The target is a cyclic nucleotide-binding domain-containing protein from Acanthopleuribacteraceae.

Target sequence: MNTMAQIEIILFLREVKLFQYCSASEILGIAGIAHERVFPADQTIYLPGDPTEFLFCVVEGHIQLEQPDEHGNSESKVLGPHEAFGHREILSGRLRRGTAIAQTETRVLTIDSEDFFDLMANNIEIVKALFRKMLSPT

Starting nanobody binder, numbered sequentially along the chain: QVQLVESGGGLVQPGGSLRLSCVDSRSISSGYYANWYRQAPGKERELVAALGSRGSATYADSVKGRFTISRDNAKNTVYLQMRDLKPEDTAVYYCNLRPKGDITPLPWGQGTQVTVSS

Folding the sequences together gives this model.
Amino acid sequence: MNTMAQIEIILFLREVKLFQYCSASEILGIAGIAHERVFPADQTIYLPGDPTEFLFCVVEGHIQLEQPDEHGNSESKVLGPHEAFGHREILSGRLRRGTAIAQTETRVLTIDSEDFFDLMANNIEIVKALFRKMLSPT
Amino acid sequence: QVQLVESGGGLVQPGGSLRLSCVDSRSISSGYYANWYRQAPGKERELVAALGSRGSATYADSVKGRFTISRDNAKNTVYLQMRDLKPEDTAVYYCNLRPKGDITPLPWGQGTQVTVSS
Repeated sequence: MNTMAQIEIILFLREVKLFQYCSASEILGIAGIAHERVFPADQTIYLPGDPTEFLFCVVEGHIQLEQPDEHGNSESKVLGPHEAFGHREILSGRLRRGTAIAQTETRVLTIDSEDFFDLMANNIEIVKALFRKMLSPT
Repeated sequence: QVQLVESGGGLVQPGGSLRLSCVDSRSISSGYYANWYRQAPGKERELVAALGSRGSATYADSVKGRFTISRDNAKNTVYLQMRDLKPEDTAVYYCNLRPKGDITPLPWGQGTQVTVSS
């Protein structure tokens, strides 16, 4: 896969579901702290109990995510382009509760946890946009 | 090959204290996340404590209130202060350093054995 130019990162982030309520200026801020990574097929990205140092946005490929649902039962799902993962533990201050594995060769944007909190600390509108997304009915 | 070196383990009675050290012979100028893991015989490696690049600490529930993770940047050393040790804390303890911006941490060291028995 080719490295994304900055403009490609910005345009992609506008379509990420987690950020759907962010303004253009807020997306620019997120793009400024996002970094591209490529995982080979079958690579484990994180396991239960791991520290929550990144959140991820799928650009291309598929991620198998296995984690407890709201009742503590195991739930498995496959994430594709424009979906984010790993953000819930970061925002709640918890360790990883599940397993994330690249099902295919998968390109993601990574966002460092501390950089993300710095961005939010400097712009409350990002926090409001995230609350609107995460507390909305599916 | 230069690797992380853990030290400070040993045999201790229940209720005792130990301070583990983790030294990286390479200076990491960009900041780093620092973590302590442990692995008991027949069990998977588990996180014990995590320290963000700016000093925010997170602990496993089993050690909260008893263990403290800290860092001395001048000495390139990460510490795990363990107090009120219990037999279930018996394990090999490993440190793990991840330079900020990298998804891949530095290679694991050999670890240091902590044994808590009466």

All structures and binding outcomes here are computed, not measured.

What happens when the binder swaps R to K at position 54 and R to Y at position 98? R54, in CDR2, forms a salt bridge with target D118. R98, in CDR3, pairs with target E53 and rests against target F54.

Result: The mutant ranks worse than the starting design, our first baseline, and has no reliable pose. Losing the charge at 98 may matter, but neither swap is tested alone.

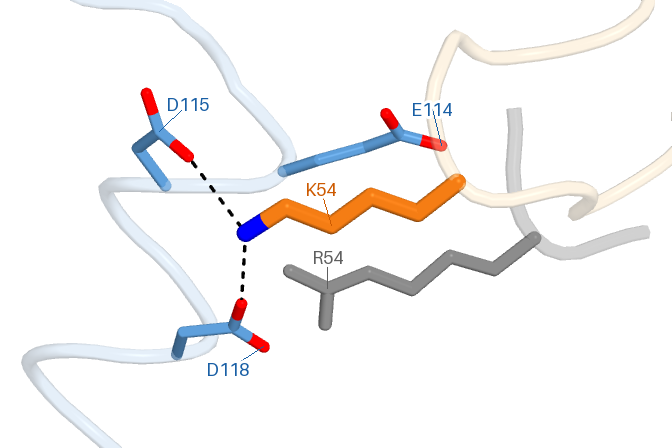
R to K at position 54 near target E114, D115 and D118, with the old side chain gray, the new one orange and target residues blue. Dashes in these pictures mark polar contacts in a single prediction; the description keeps to bonds found in a majority of the models.

What about N to L at position 35 with R to H at position 54? N35, in CDR1, touches target P51 and hydrogen-bonds to target E53, while R54 pairs with target D118.

Result: This pair ranks far lower, and its placement is uncertain. Leucine cannot make the side-chain hydrogen bond, which is one possible cause.

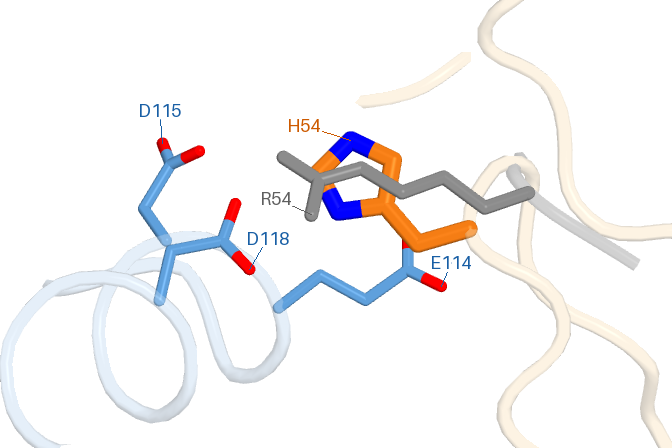
R to H at position 54, near target E114, D115 and D118.

How does N to V at position 35 fare with K to N at position 100? N35 bonds to target E53, and K100, in CDR3, forms salt bridges with target D112, E114 and D115.

Result: The swaps are expected to hurt badly, and no dependable pose emerges. Each removes a partner for the target's acids, so either could be responsible.

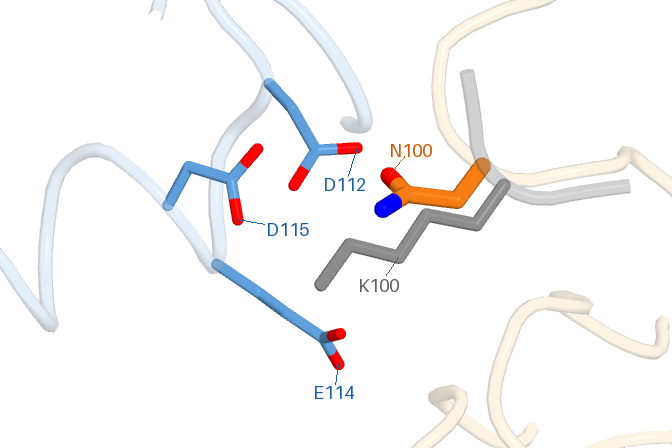
K to N at position 100, laid onto the baseline pose near target D112, E114 and D115.

What follows from S to R at position 53 and I to L at position 103? S53, in CDR2, hydrogen-bonds to target E114, and I103, in CDR3, leans on target R37.

Result: The mutant ranks better and becomes the baseline. R53 forms salt bridges with target D112, E114 and D115, while binder K100 gives up its bridges to D112 and E114. L103 touches target F54 as well as R37. Both charge pairing and added nonpolar contact plausibly contribute.

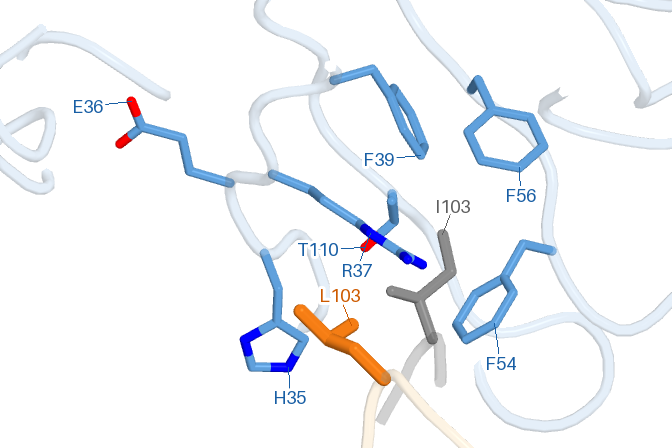
I to L at position 103, near target R37, F39 and F54.

What if Y to N at position 33 accompanies R to L at position 98? Y33, in CDR1, lies against target E53, D112 and E114, hydrogen-bonding to D112 and the E114 backbone. R98 now pairs with both E53 and D112 on the target.

Result: The design ranks much worse, with no trustworthy pose. Losing the ring, the charge or both probably undermines the contact with this acidic patch.

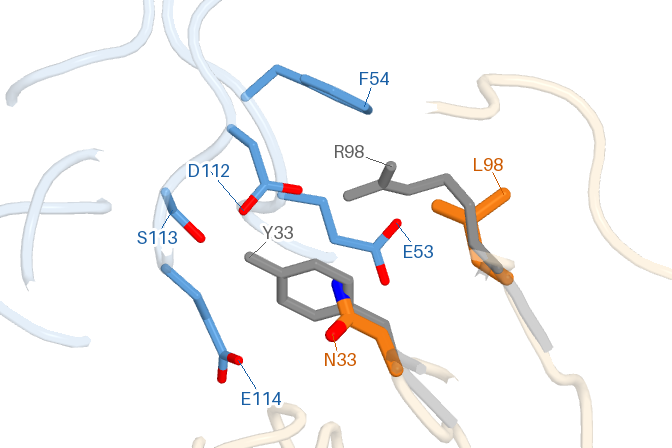
Y to N at position 33 and R to L at position 98, near target E53, D112 and E114.

What does G to N at position 52 do alone? This CDR2 glycine only grazes target E114.

Result: It is expected to hurt severely and leaves the pose uncertain. The glycine's slight contact does not explain why.

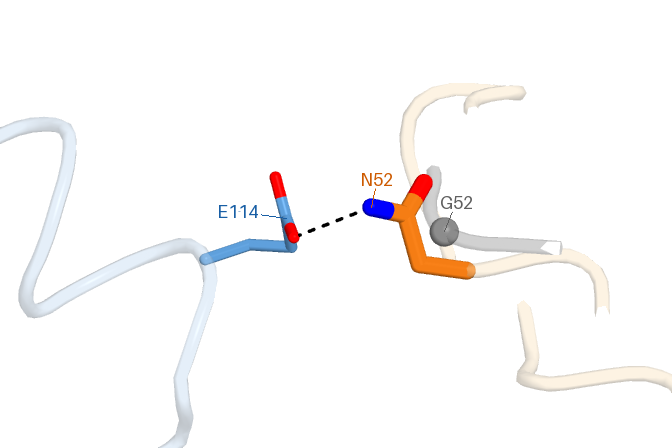
G to N at position 52, beside target E114.

How do Y to V at position 33 and R to S at position 98 compare with the baseline? Both original residues contact target E53 and D112.

Result: They rank far lower, without a credible pose. These short side chains probably cannot reach the acids, though their separate effects are unknown.

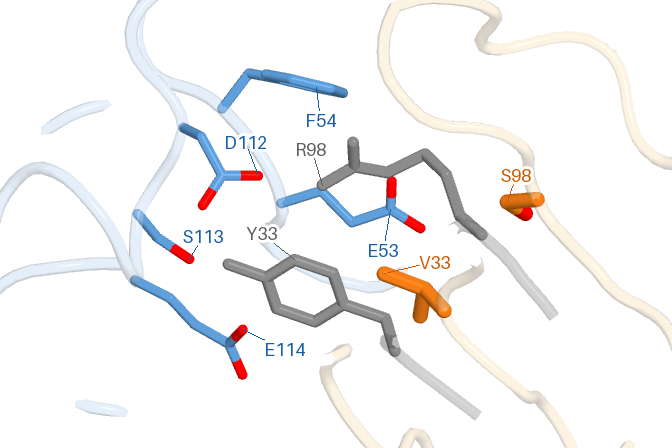
Y to V at position 33 and R to S at position 98, near target E53, F54 and D112.

What comes of N to V at position 35 with L to N at position 103? N35 meets target P51 and E53, and L103 sits against target R37 and F54.

Result: A large predicted loss puts this mutant well below the baseline, with no reliable placement. Removing a hydrogen bond at one site and nonpolar packing at the other could each hurt.

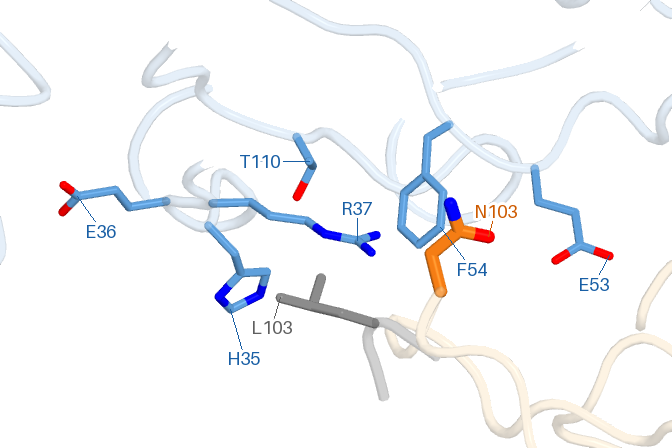
L to N at position 103, laid onto the baseline pose near target R37 and F54.

What about R to H at position 53 and R to Q at position 54? R53 pairs with target D112, E114 and D115, while R54 touches target E114 and pairs with D118.

Result: The mutant ranks worse. H53 hydrogen-bonds to target D112 and both new residues touch target E114, but their salt bridges are gone. Binder S56 gains hydrogen bonds to E114, while binder Y33 loses hold of it. The new bonds apparently do not make up for the lost charge.

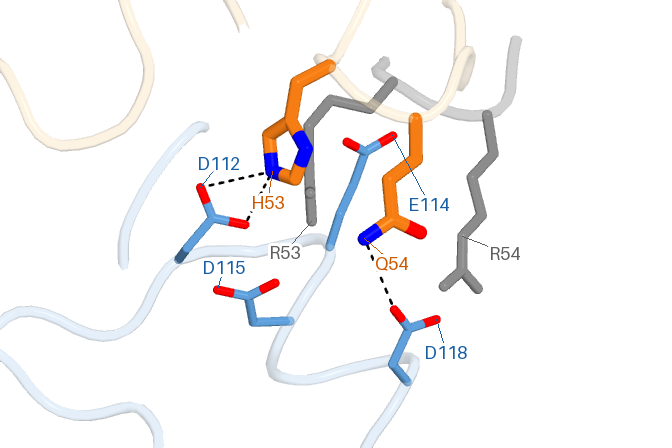
R to H at position 53 and R to Q at position 54, near target D112, E114, D115 and D118.

How does R to H at position 98 fare alone? The arginine pairs with target E53 and D112 and rests on target F54.

Result: Histidine ranks far worse, and the pose becomes doubtful. Shorter and mostly neutral, it likely cannot replace those salt bridges.

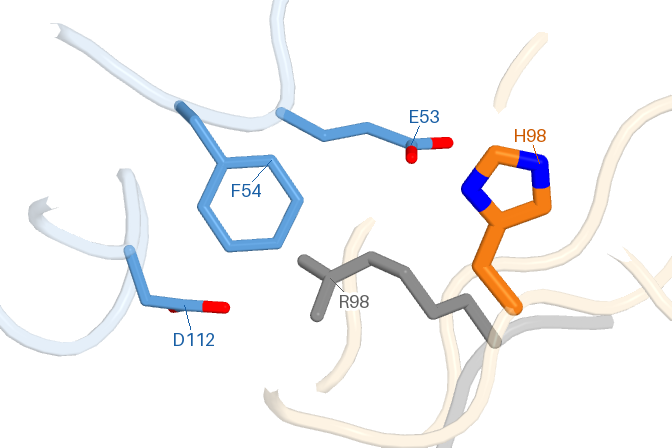
R to H at position 98, near target E53, F54 and D112.

What happens with Y to S at position 59 and L to I at position 103? Y59, in CDR2, brushes target L95, and L103 contacts target R37 and F54.

Result: This combination ranks lower. S59 still brushes L95, I103 trades target F54 for F39, and binder R53 loses its bridge to target E114. The lost contacts may matter, but the swap at 59 could also contribute.

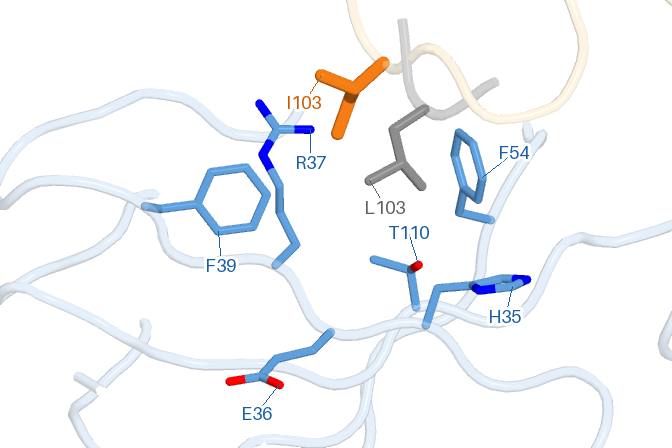
L to I at position 103, near target R37, F39 and F54.

What if G to Y at position 52 joins L to R at position 103? G52 hardly meets target E114, while L103 lies on target R37 and F54.

Result: Together they are expected to hurt greatly, and no convincing pose is found. The ring may fit poorly at 52, or the new arginine may repel target R37.

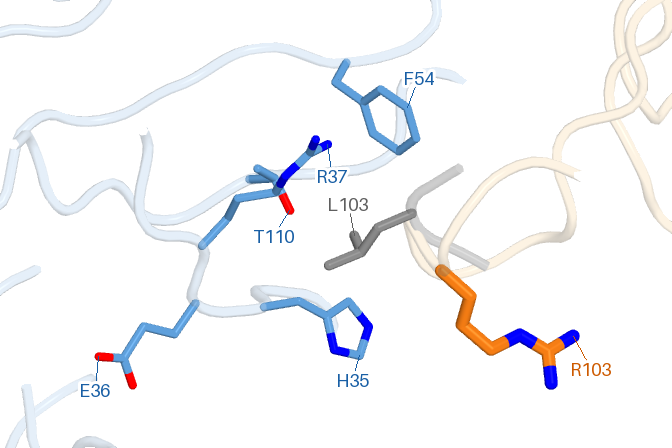
L to R at position 103, near target R37 and F54.

What does G to K at position 52 do? The glycine's only contact is its light touch on target E114.

Result: Lysine ranks higher and joins the baseline. It hydrogen-bonds to target S113 and the backbone of target T52, and lies along target E114. Its flexible reach and positive charge may suit this acidic neighborhood in a way that asparagine and tyrosine do not.

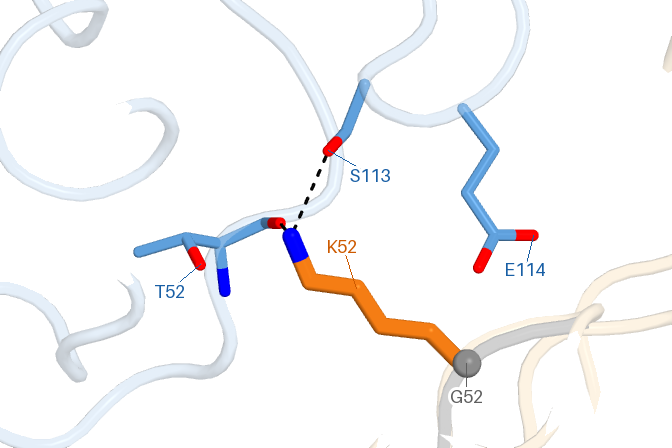
G to K at position 52, near target T52, S113 and E114.

What about K to L at position 100? By now, K100 only skims target D115.

Result: The mutant ranks far lower. L100 presses on target D112, binder R98 loses its bridge to that residue, and binder Y33 loses its bond to the target E114 backbone. Lysine may supply useful charge from a distance, and leucine may disturb its neighbors.

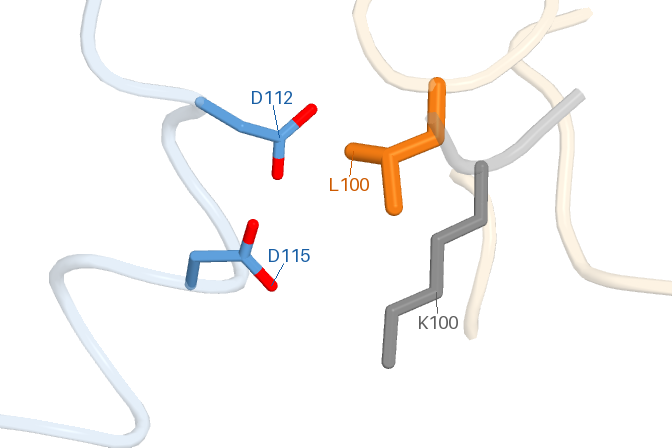
K to L at position 100, near target D112 and D115.

How do R to H at position 54 and T to L at position 58 fare? R54 touches target E114 and pairs with D118, while T58, in CDR2, rests on target L95.

Result: They are expected to help, and both enter the baseline. H54 hydrogen-bonds to target D118 and E114, and L58 spreads across target G93, R94 and L95. Broader packing may explain the gain, though neither swap is isolated. Histidine's fit here suggests that the swap at 35 drove its earlier poor showing.

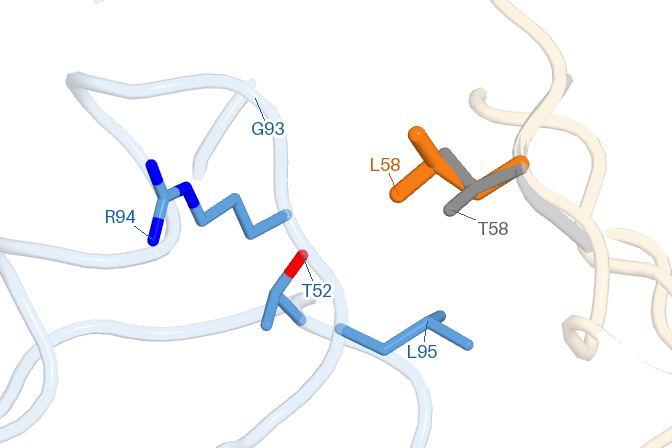
T to L at position 58, near target G93, R94 and L95.

What does L to F at position 103 change? In this baseline, the leucine touches target F54.

Result: The mutant ranks about the same, so leucine stays. F103 reaches target R37, F39 and T110 as well as F54, but the extra contact brings no clear predicted gain.

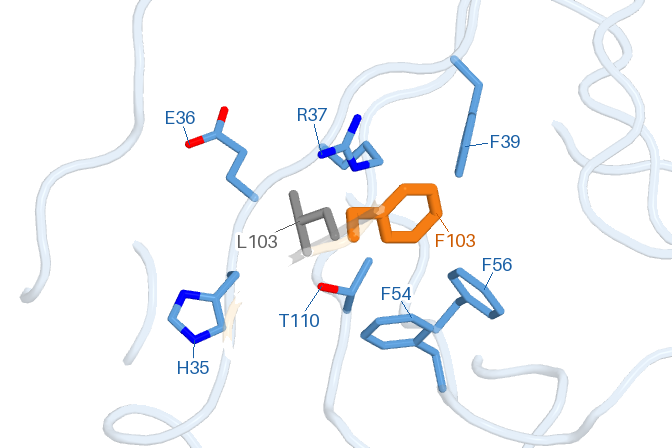
L to F at position 103, near target R37, F39, F54 and T110.

The best design ranks far better than the start and has a confidently predicted interface. It carries G to K at position 52, S to R at 53, R to H at 54, T to L at 58 and I to L at 103.

Final sequence: QVQLVESGGGLVQPGGSLRLSCVDSRSISSGYYANWYRQAPGKERELVAALKRHGSALYADSVKGRFTISRDNAKNTVYLQMRDLKPEDTAVYYCNLRPKGDLTPLPWGQGTQVTVSS

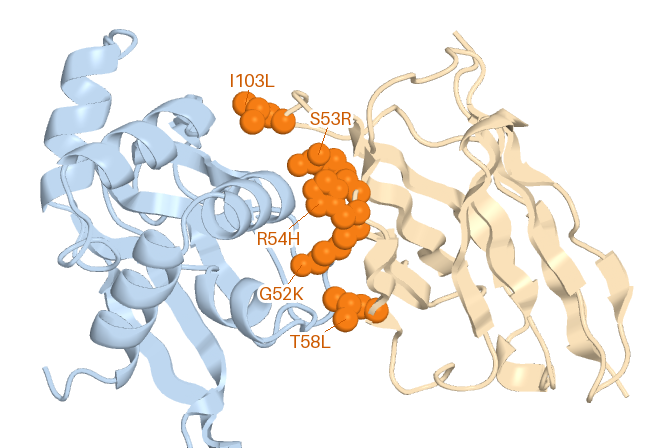
The final complex, with the target pale blue, the binder pale orange and the changed side chains as orange spheres.

Against this target, the predictions favor long, positive side chains around its acidic E53, D112, E114 and D115. Binder K52, R53 and R98 fill that role, and K100 is worth keeping despite little direct contact. Binder Y33 and N35 supply packing and hydrogen bonds, although they are never swapped alone. At 54, histidine can serve target D118 without a salt bridge.

Around these polar contacts, the predictions favor nonpolar side chains: binder L47 against target P51 and L95, L58 along the target's G93 to L95 loop, and leucine or phenylalanine at 103 against target F54. They argue against asparagine at 52, histidine at 98 and leucine at 100. Less directly, since these come from paired swaps, they discourage small residues at 33, nonpolar ones at 35 and polar or charged ones at 103.